Engineer: How does a small helical binder hold a surface where greasy side chains sit among hydroxyls and positive charges? That is the problem at this site on the sigma-B regulation protein RsbU, a phosphoserine phosphatase from Cohnella.

The target sequence is: MSAPVTNDGYGGVSTVGRLLLMQDDLIQEADEAFCRLFGFTPHALTGIRFESILTRASQILYQLHFSPSLRLNGKVEEGRFTLKSGRAETVKIVVAAIAIQEGNEACYELLICQDR

The starting binder, 78 residues long, is: SYRQIAETLAEQKKLRQRIARYEDQVDHHQRRQKASGSGRVVGELQAKVDALERKIEATKNEYLAGNKRLAVLRAALQ

Modelled complex:
Amino acid sequence: MSAPVTNDGYGGVSTVGRLLLMQDDLIQEADEAFCRLFGFTPHALTGIRFESILTRASQILYQLHFSPSLRLNGKVEEGRFTLKSGRAETVKIVVAAIAIQEGNEACYELLICQDR
Amino acid sequence: SYRQIAETLAEQKKLRQRIARYEDQVDHHQRRQKASGSGRVVGELQAKVDALERKIEATKNEYLAGNKRLAVLRAALQ
């Protein structure tokens, strides 16, 4: 995890967003922090692939290395990508991910912050 | 050998870094496109973006060849 949860200037508001992905990288959940940070509405993300909100180059980097590493090792501590935000802007992000078990289903939890 | 595996993994890391650098250049040109009111300038910047996208694709293919090489090298250790 490369981004601590801290916000000294804004009363404990998280600077880290969370996504829950299914094994096929479909977004199952996006928390309020992610939606606020990157300009999405909560329902706009459910059911689309995480890679679909990345630039083409970042989709390639995600598919070639990050996703296979996550599937093989159960975690990836840091991936750097460029997000296509809900405000029609590109935003550099840092992503950490871990495989978790949600009932009988394996899922991926992604923690995402803006890369400065 | 293990050495050849390590060398291929190191090269793949460099290829990922290269894709990331091309992405930064694409983003730079696309921001300039949005800021421009000139169709000629937009067209010139689009040509630069297209060239970078081809380089990204070529670099992706080099990375995939590394995956094939790793598969062969790893099988040889069995």

Analyst: Every structure and every shift in binding here is a computational prediction, with no measurement behind it. The target offers a helical stretch carrying R56, A57, S58, I60, L61, L64 and H65, with T55 in a loop and T82, T90 and K92 on strands. The binder's first helix runs from target L61 past the hydroxyls to the strands, while its second faces target R56, I60, L64 and H65.

Engineer: What happens with E53→K, in the binder's second helix?

Analyst: Predicted binding is greatly reduced. E53 only grazes target R56, and with lysine the model finds no reliable placement for the binder. Putting a positive charge beside that arginine plausibly causes repulsion.

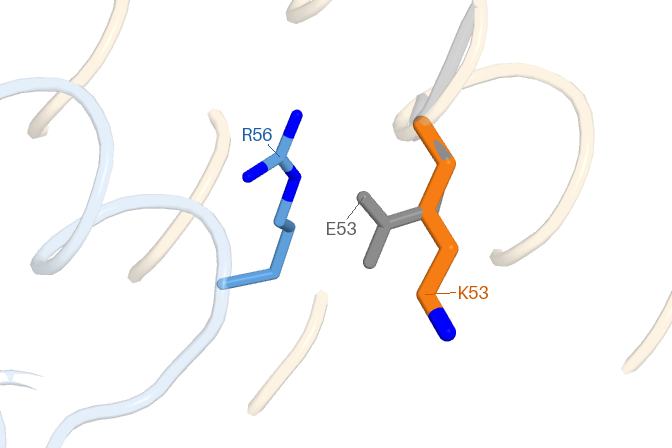
E53→K on the parent's pose beside target R56, with the old side chain gray, the new one orange and target residues blue. Only one of the repeated predictions is pictured each time, with dashes for its possible hydrogen bonds; the text follows the consensus of the predictions, so the two can differ.

Engineer: And E57→D, a turn further along?

Analyst: It is predicted to strengthen binding, and this design becomes the parent sequence. Both acids form a salt bridge with target R56, so the contacts alone don't explain the gain. The shorter aspartate may give up less freedom in making it.

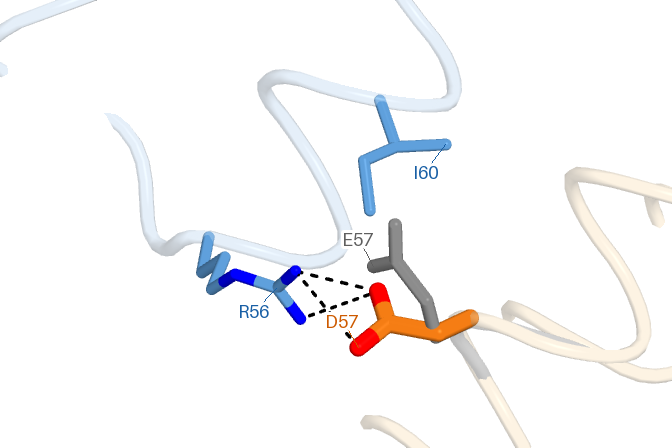
E57→D with target R56 and I60.

Engineer: How does E23→Y + R31→D + K60→F fare?

Analyst: The design is predicted to bind far worse, with no dependable docking. In the parent sequence, E23 hydrogen-bonds to target T55, S58 and T82, R31 bonds to target T90, and K60 rests against target I60 and L64. All are replaced together, so the loss can't be assigned from this design.

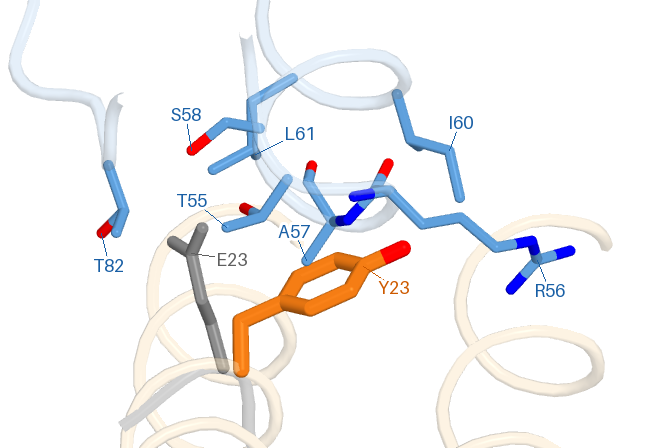
E23→Y on the parent's pose, with target T55, A57, S58 and T82.

Engineer: What about E23→Y alone?

Analyst: By the model, it is much less likely to bind, so this change is damaging enough by itself. The glutamate, on the first helix, lies against target A57 and reaches the hydroxyl cluster and the backbone of target S58. Tyrosine yields no convincing complex, probably because its ring is too bulky for that spot.

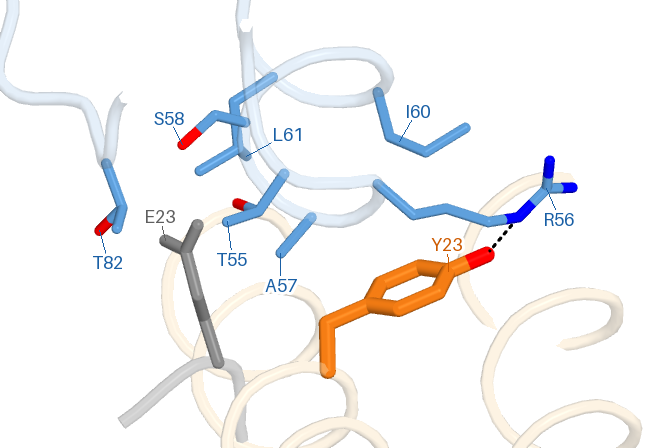
E23→Y on its own, with target T55, A57, S58 and T82.

Engineer: What does D24→E do, next door?

Analyst: It is predicted to weaken binding. The aspartate's salt bridge with target K92 fades to a glancing contact, and binder R31 loses its hydrogen bond to the backbone of target T90. The charge is the same, so the extra length may be unsettling this edge of the interface.

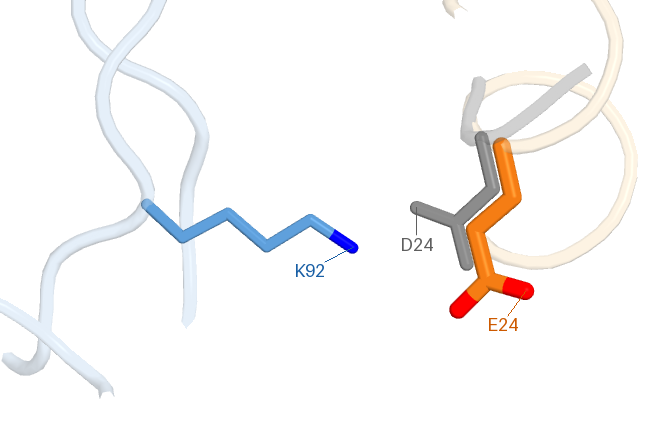
D24→E with target K92.

Engineer: And Y63→H, on the second helix?

Analyst: Predicted binding is sharply reduced. Here the tyrosine lies against target L64 and hydrogen-bonds to its backbone, whereas the histidine design has no trustworthy pose. A smaller, more polar ring may cover the leucine less well in this parent sequence.

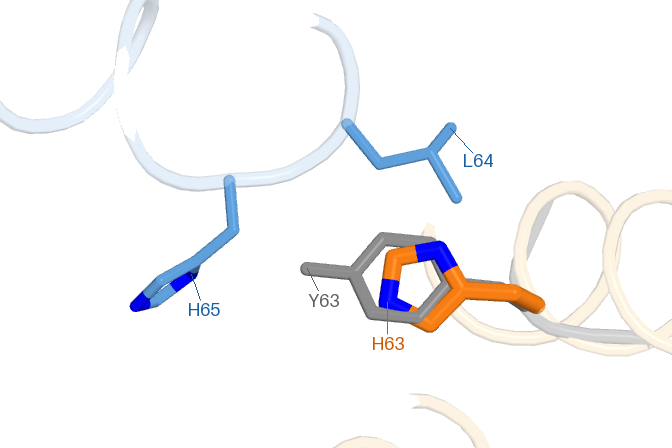
Y63→H on the parent's pose, with target L64 and H65.

Engineer: What comes of I19→E + D27→N + K60→A?

Analyst: That design is predicted to bind much worse, and the model cannot place it with confidence. I19 normally sits against target L61, D27 hydrogen-bonds to target T90, and K60 covers target I60 and L64. An acid against leucine and a stub in place of lysine could both cost nonpolar contact, but neither is isolated.

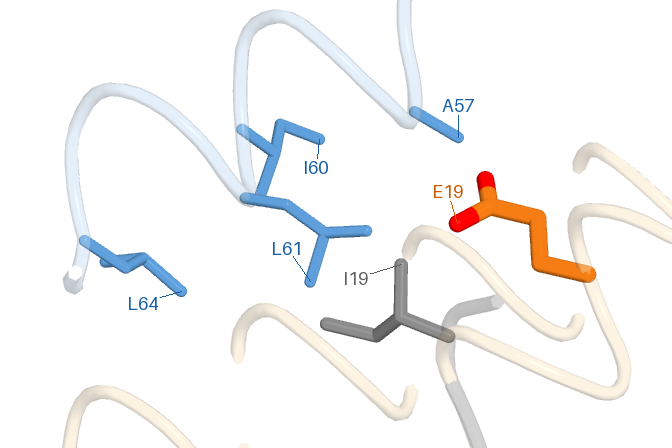
I19→E on the parent's pose, with target A57, I60, L61 and L64.

Engineer: How about E23→D + D27→V + N67→D?

Analyst: Predicted binding is improved, and all three changes pass into the parent sequence. D23 keeps the hydrogen bonds to target T55, S58 and T82, though not the one to the S58 backbone. V27 trades a hydrogen bond with target T90 for packing, which suits threonine's methyl group, and binder I19 gains contact with target A57. Position 67 makes no lasting contact either way. The fit may be snugger, but the credit belongs to the set.

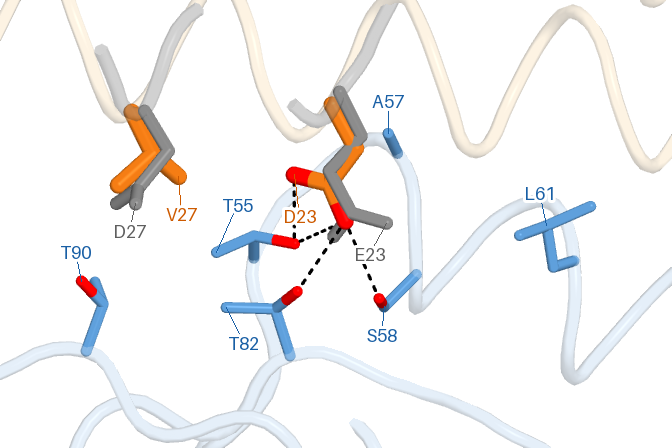
E23→D + D27→V with target T55, A57, S58, T82 and T90.

Engineer: What is the effect of D24→N?

Analyst: Predicted binding is essentially unchanged, so the parent sequence keeps its aspartate. Asparagine loses the salt bridge and only brushes target K92. That bridge therefore seems dispensable, and glutamate's earlier penalty more likely reflects its length.

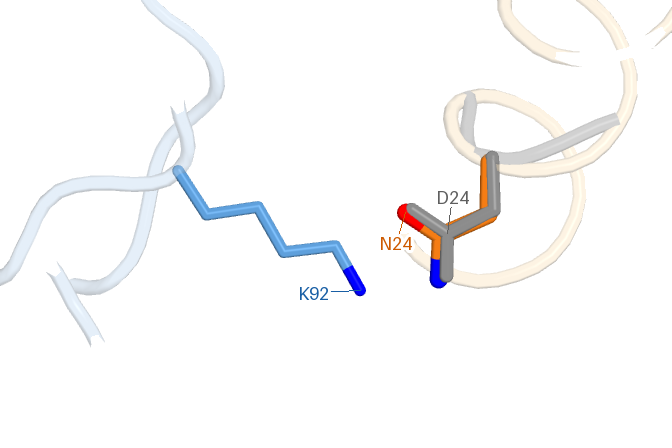
D24→N with target K92.

Engineer: And the binder's L64→R?

Analyst: The design is predicted to bind about as well, and the leucine stays. Either side chain leans on the target's own L64. Arginine's hydrocarbon stem can presumably supply that contact while its charged tip stays in water.

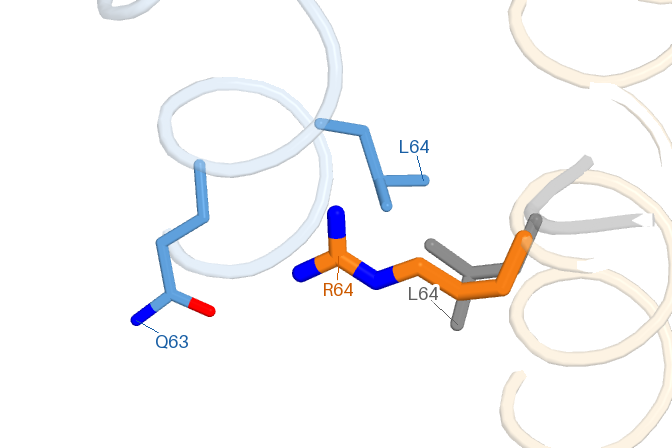
Binder L64→R with target Q63 and L64.

Engineer: What does the model make of A20→L + K34→H + Y63→W?

Analyst: It finds the design far less likely to bind, with no settled pose. A20 and K34 make only faint contact with target L61 and A88, respectively, while Y63 now packs against target L64 and hydrogen-bonds to target H65. Larger side chains at 20 or 63 could crowd the interface, but their effects can't be separated.

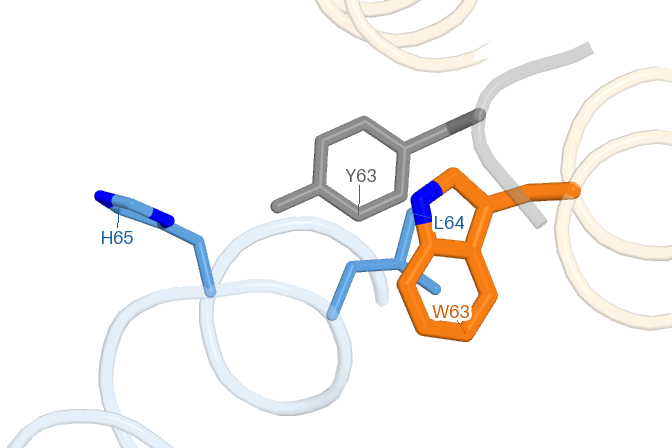
Y63→W with target L64 and H65.

Engineer: What about D23→L?

Analyst: It is predicted to weaken binding greatly. The aspartate's bonds to target T55, S58 and T82 are beyond leucine's chemistry, and no reliable complex emerges. As with tyrosine, a bulky, largely nonpolar group probably crowds the hydroxyls and shuts them off from water.

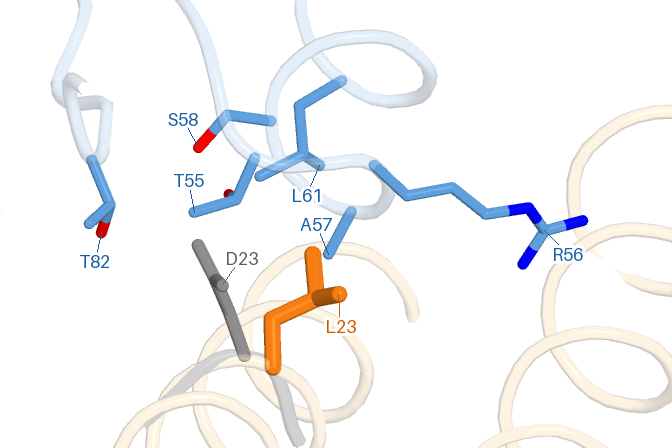
D23→L on the parent's pose, with target T55, A57, S58 and T82.

Engineer: How does D23→E + V27→D + D57→M do?

Analyst: Predicted binding is heavily reduced, and the docking becomes uncertain. The first two changes restore starting residues opposite the target's hydroxyl cluster and T90, while methionine removes an acid paired with target R56. Since E23 and D27 are workable in earlier designs, the loss may depend on the combination.

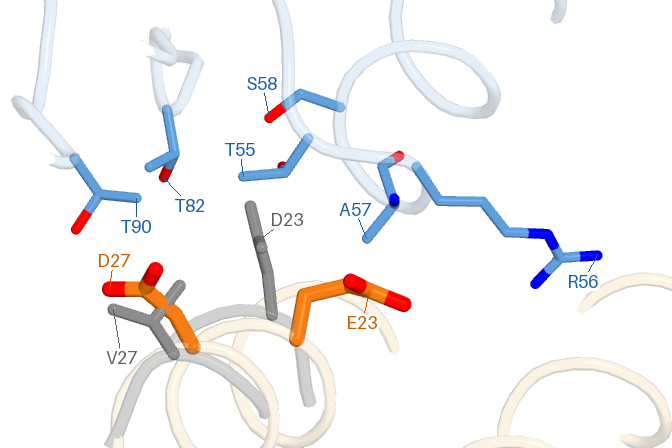
D23→E + V27→D on the parent's pose, with target T55, S58, T82 and T90.

Engineer: And Y63→I?

Analyst: This design is predicted to bind worse. Isoleucine still contacts target L64 but cannot make tyrosine's hydrogen bond to target H65. Nonpolar contact alone apparently doesn't replace a long ring with a polar tip.

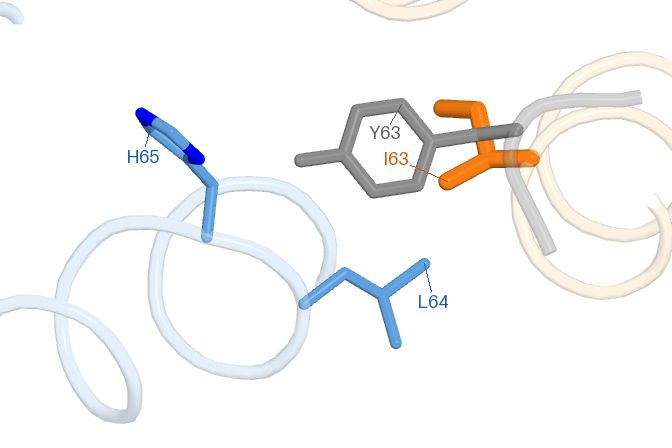
Y63→I with target L64 and H65.

Engineer: What happens with D23→G + E53→F + Y63→H?

Analyst: Predicted binding is about the same, and the parent sequence stands. G23 gives up the hydroxyl bonds and just skims target A57. F53 packs against target R56, replacing a salt bridge that E53 makes in this parent sequence, and H63 touches target L64 without bonding to target H65. Binder I19 loses target A57, while binder K60 is no longer near the like charge of target R56.

The contacts don't fully explain this tolerance, given how poorly Y63→H does alone in an earlier parent sequence. A ring against arginine and less repulsion might compensate. The result also suggests that bulk at 23 is more harmful than missing hydrogen bonds.

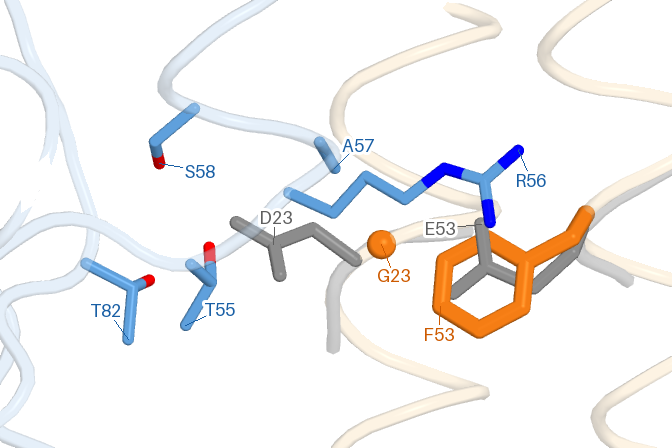
D23→G + E53→F with target T55, R56, A57, S58 and T82.

Engineer: What about Y63→T?

Analyst: By the model, it is much less likely to bind, and no credible pose is found. Threonine has a hydroxyl, but is probably too short to cover target L64 and reach target H65 as tyrosine does.

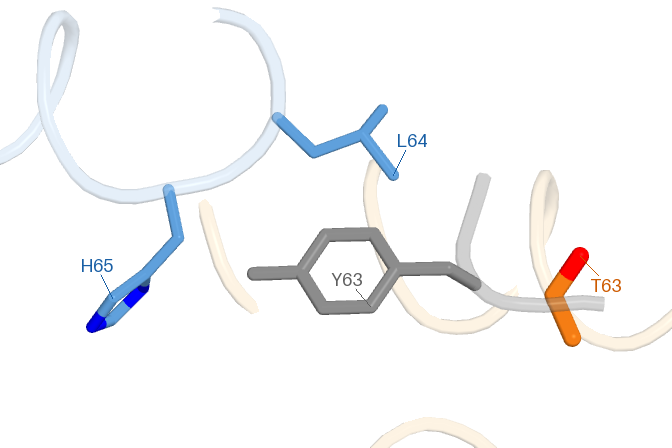
Y63→T on the parent's pose, with target L64 and H65.

Engineer: And V27→D + V41→K + D57→M?

Analyst: The combination is predicted to weaken binding. D27 swaps packing for a hydrogen bond to target T90, and position 41 stays clear of the target. M57 loses the salt bridge and only grazes target R56 and I60, although binder K60 is no longer close to that arginine. The lost bridge is a plausible cause, though not isolated. The earlier design sharing V27→D + D57→M fares much worse, hinting that D23 suits this setting better than E23, but position 41 differs too.

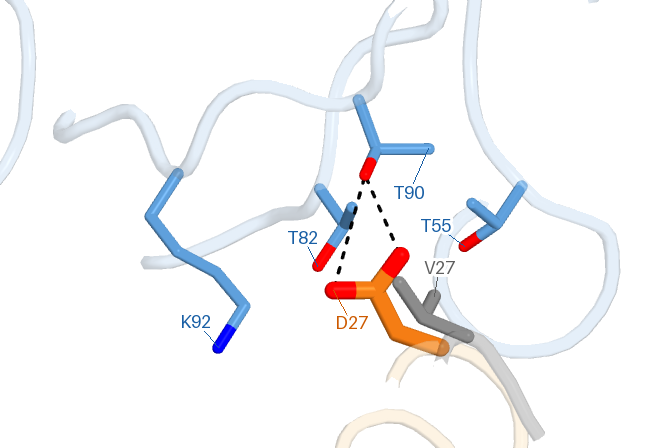
V27→D with target T55, T82, T90 and K92.

Engineer: What does A65→K + L70→A + A71→E do?

Analyst: It leaves predicted binding roughly unchanged, and is not carried forward. These second-helix positions make no persistent contact with the target before or after, which probably explains the indifference.

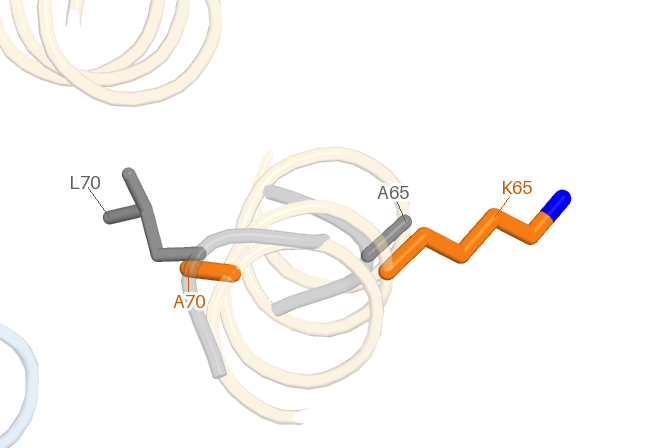
A65→K + L70→A, with no target residue close enough to be drawn.

Engineer: Which design is best overall?

Analyst: The one carrying E23→D + D27→V + E57→D + N67→D. It is predicted to bind far better than the starting binder, and its modelled interface is confident.

Its sequence is: SYRQIAETLAEQKKLRQRIARYDDQVVHHQRRQKASGSGRVVGELQAKVDALERKIDATKNEYLAGDKRLAVLRAALQ

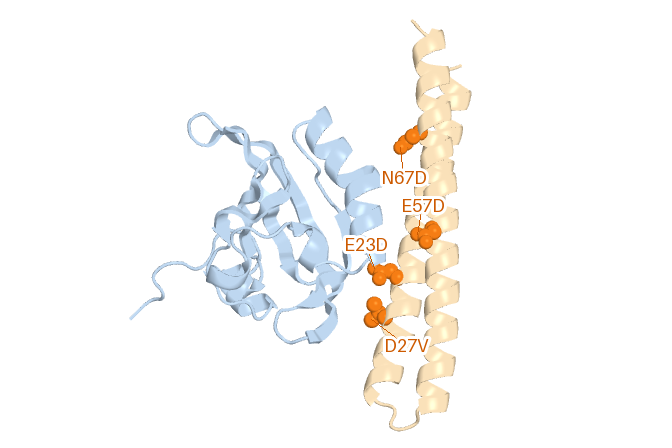
The final complex, with the target pale blue, the binder pale orange and side chains that differ from the start as orange spheres.

Engineer: So what does this target want from a binder?

Analyst: On the first helix, the predictions favor a compact aspartate at 23, facing target T55, S58 and T82, and a short side chain, aspartate or asparagine, at 24 near target K92. The best design also sets V27 and R31 against target T90, and covers target L61 with R16 and I19, though none of these is varied alone.

On the second helix, they favor acids facing target R56, especially aspartate at 57, and tyrosine at 63 to span target L64 and H65. Binder K60 lends its hydrocarbon stem to target I60 and L64, and either leucine or arginine serves at binder position 64.

They argue against leucine or tyrosine at 23, a longer acid at 24, lysine at 53, and replacing Y63 on its own with a smaller residue. Some losses appear recoverable in combination, so each preference holds best in the sequence where it is modelled.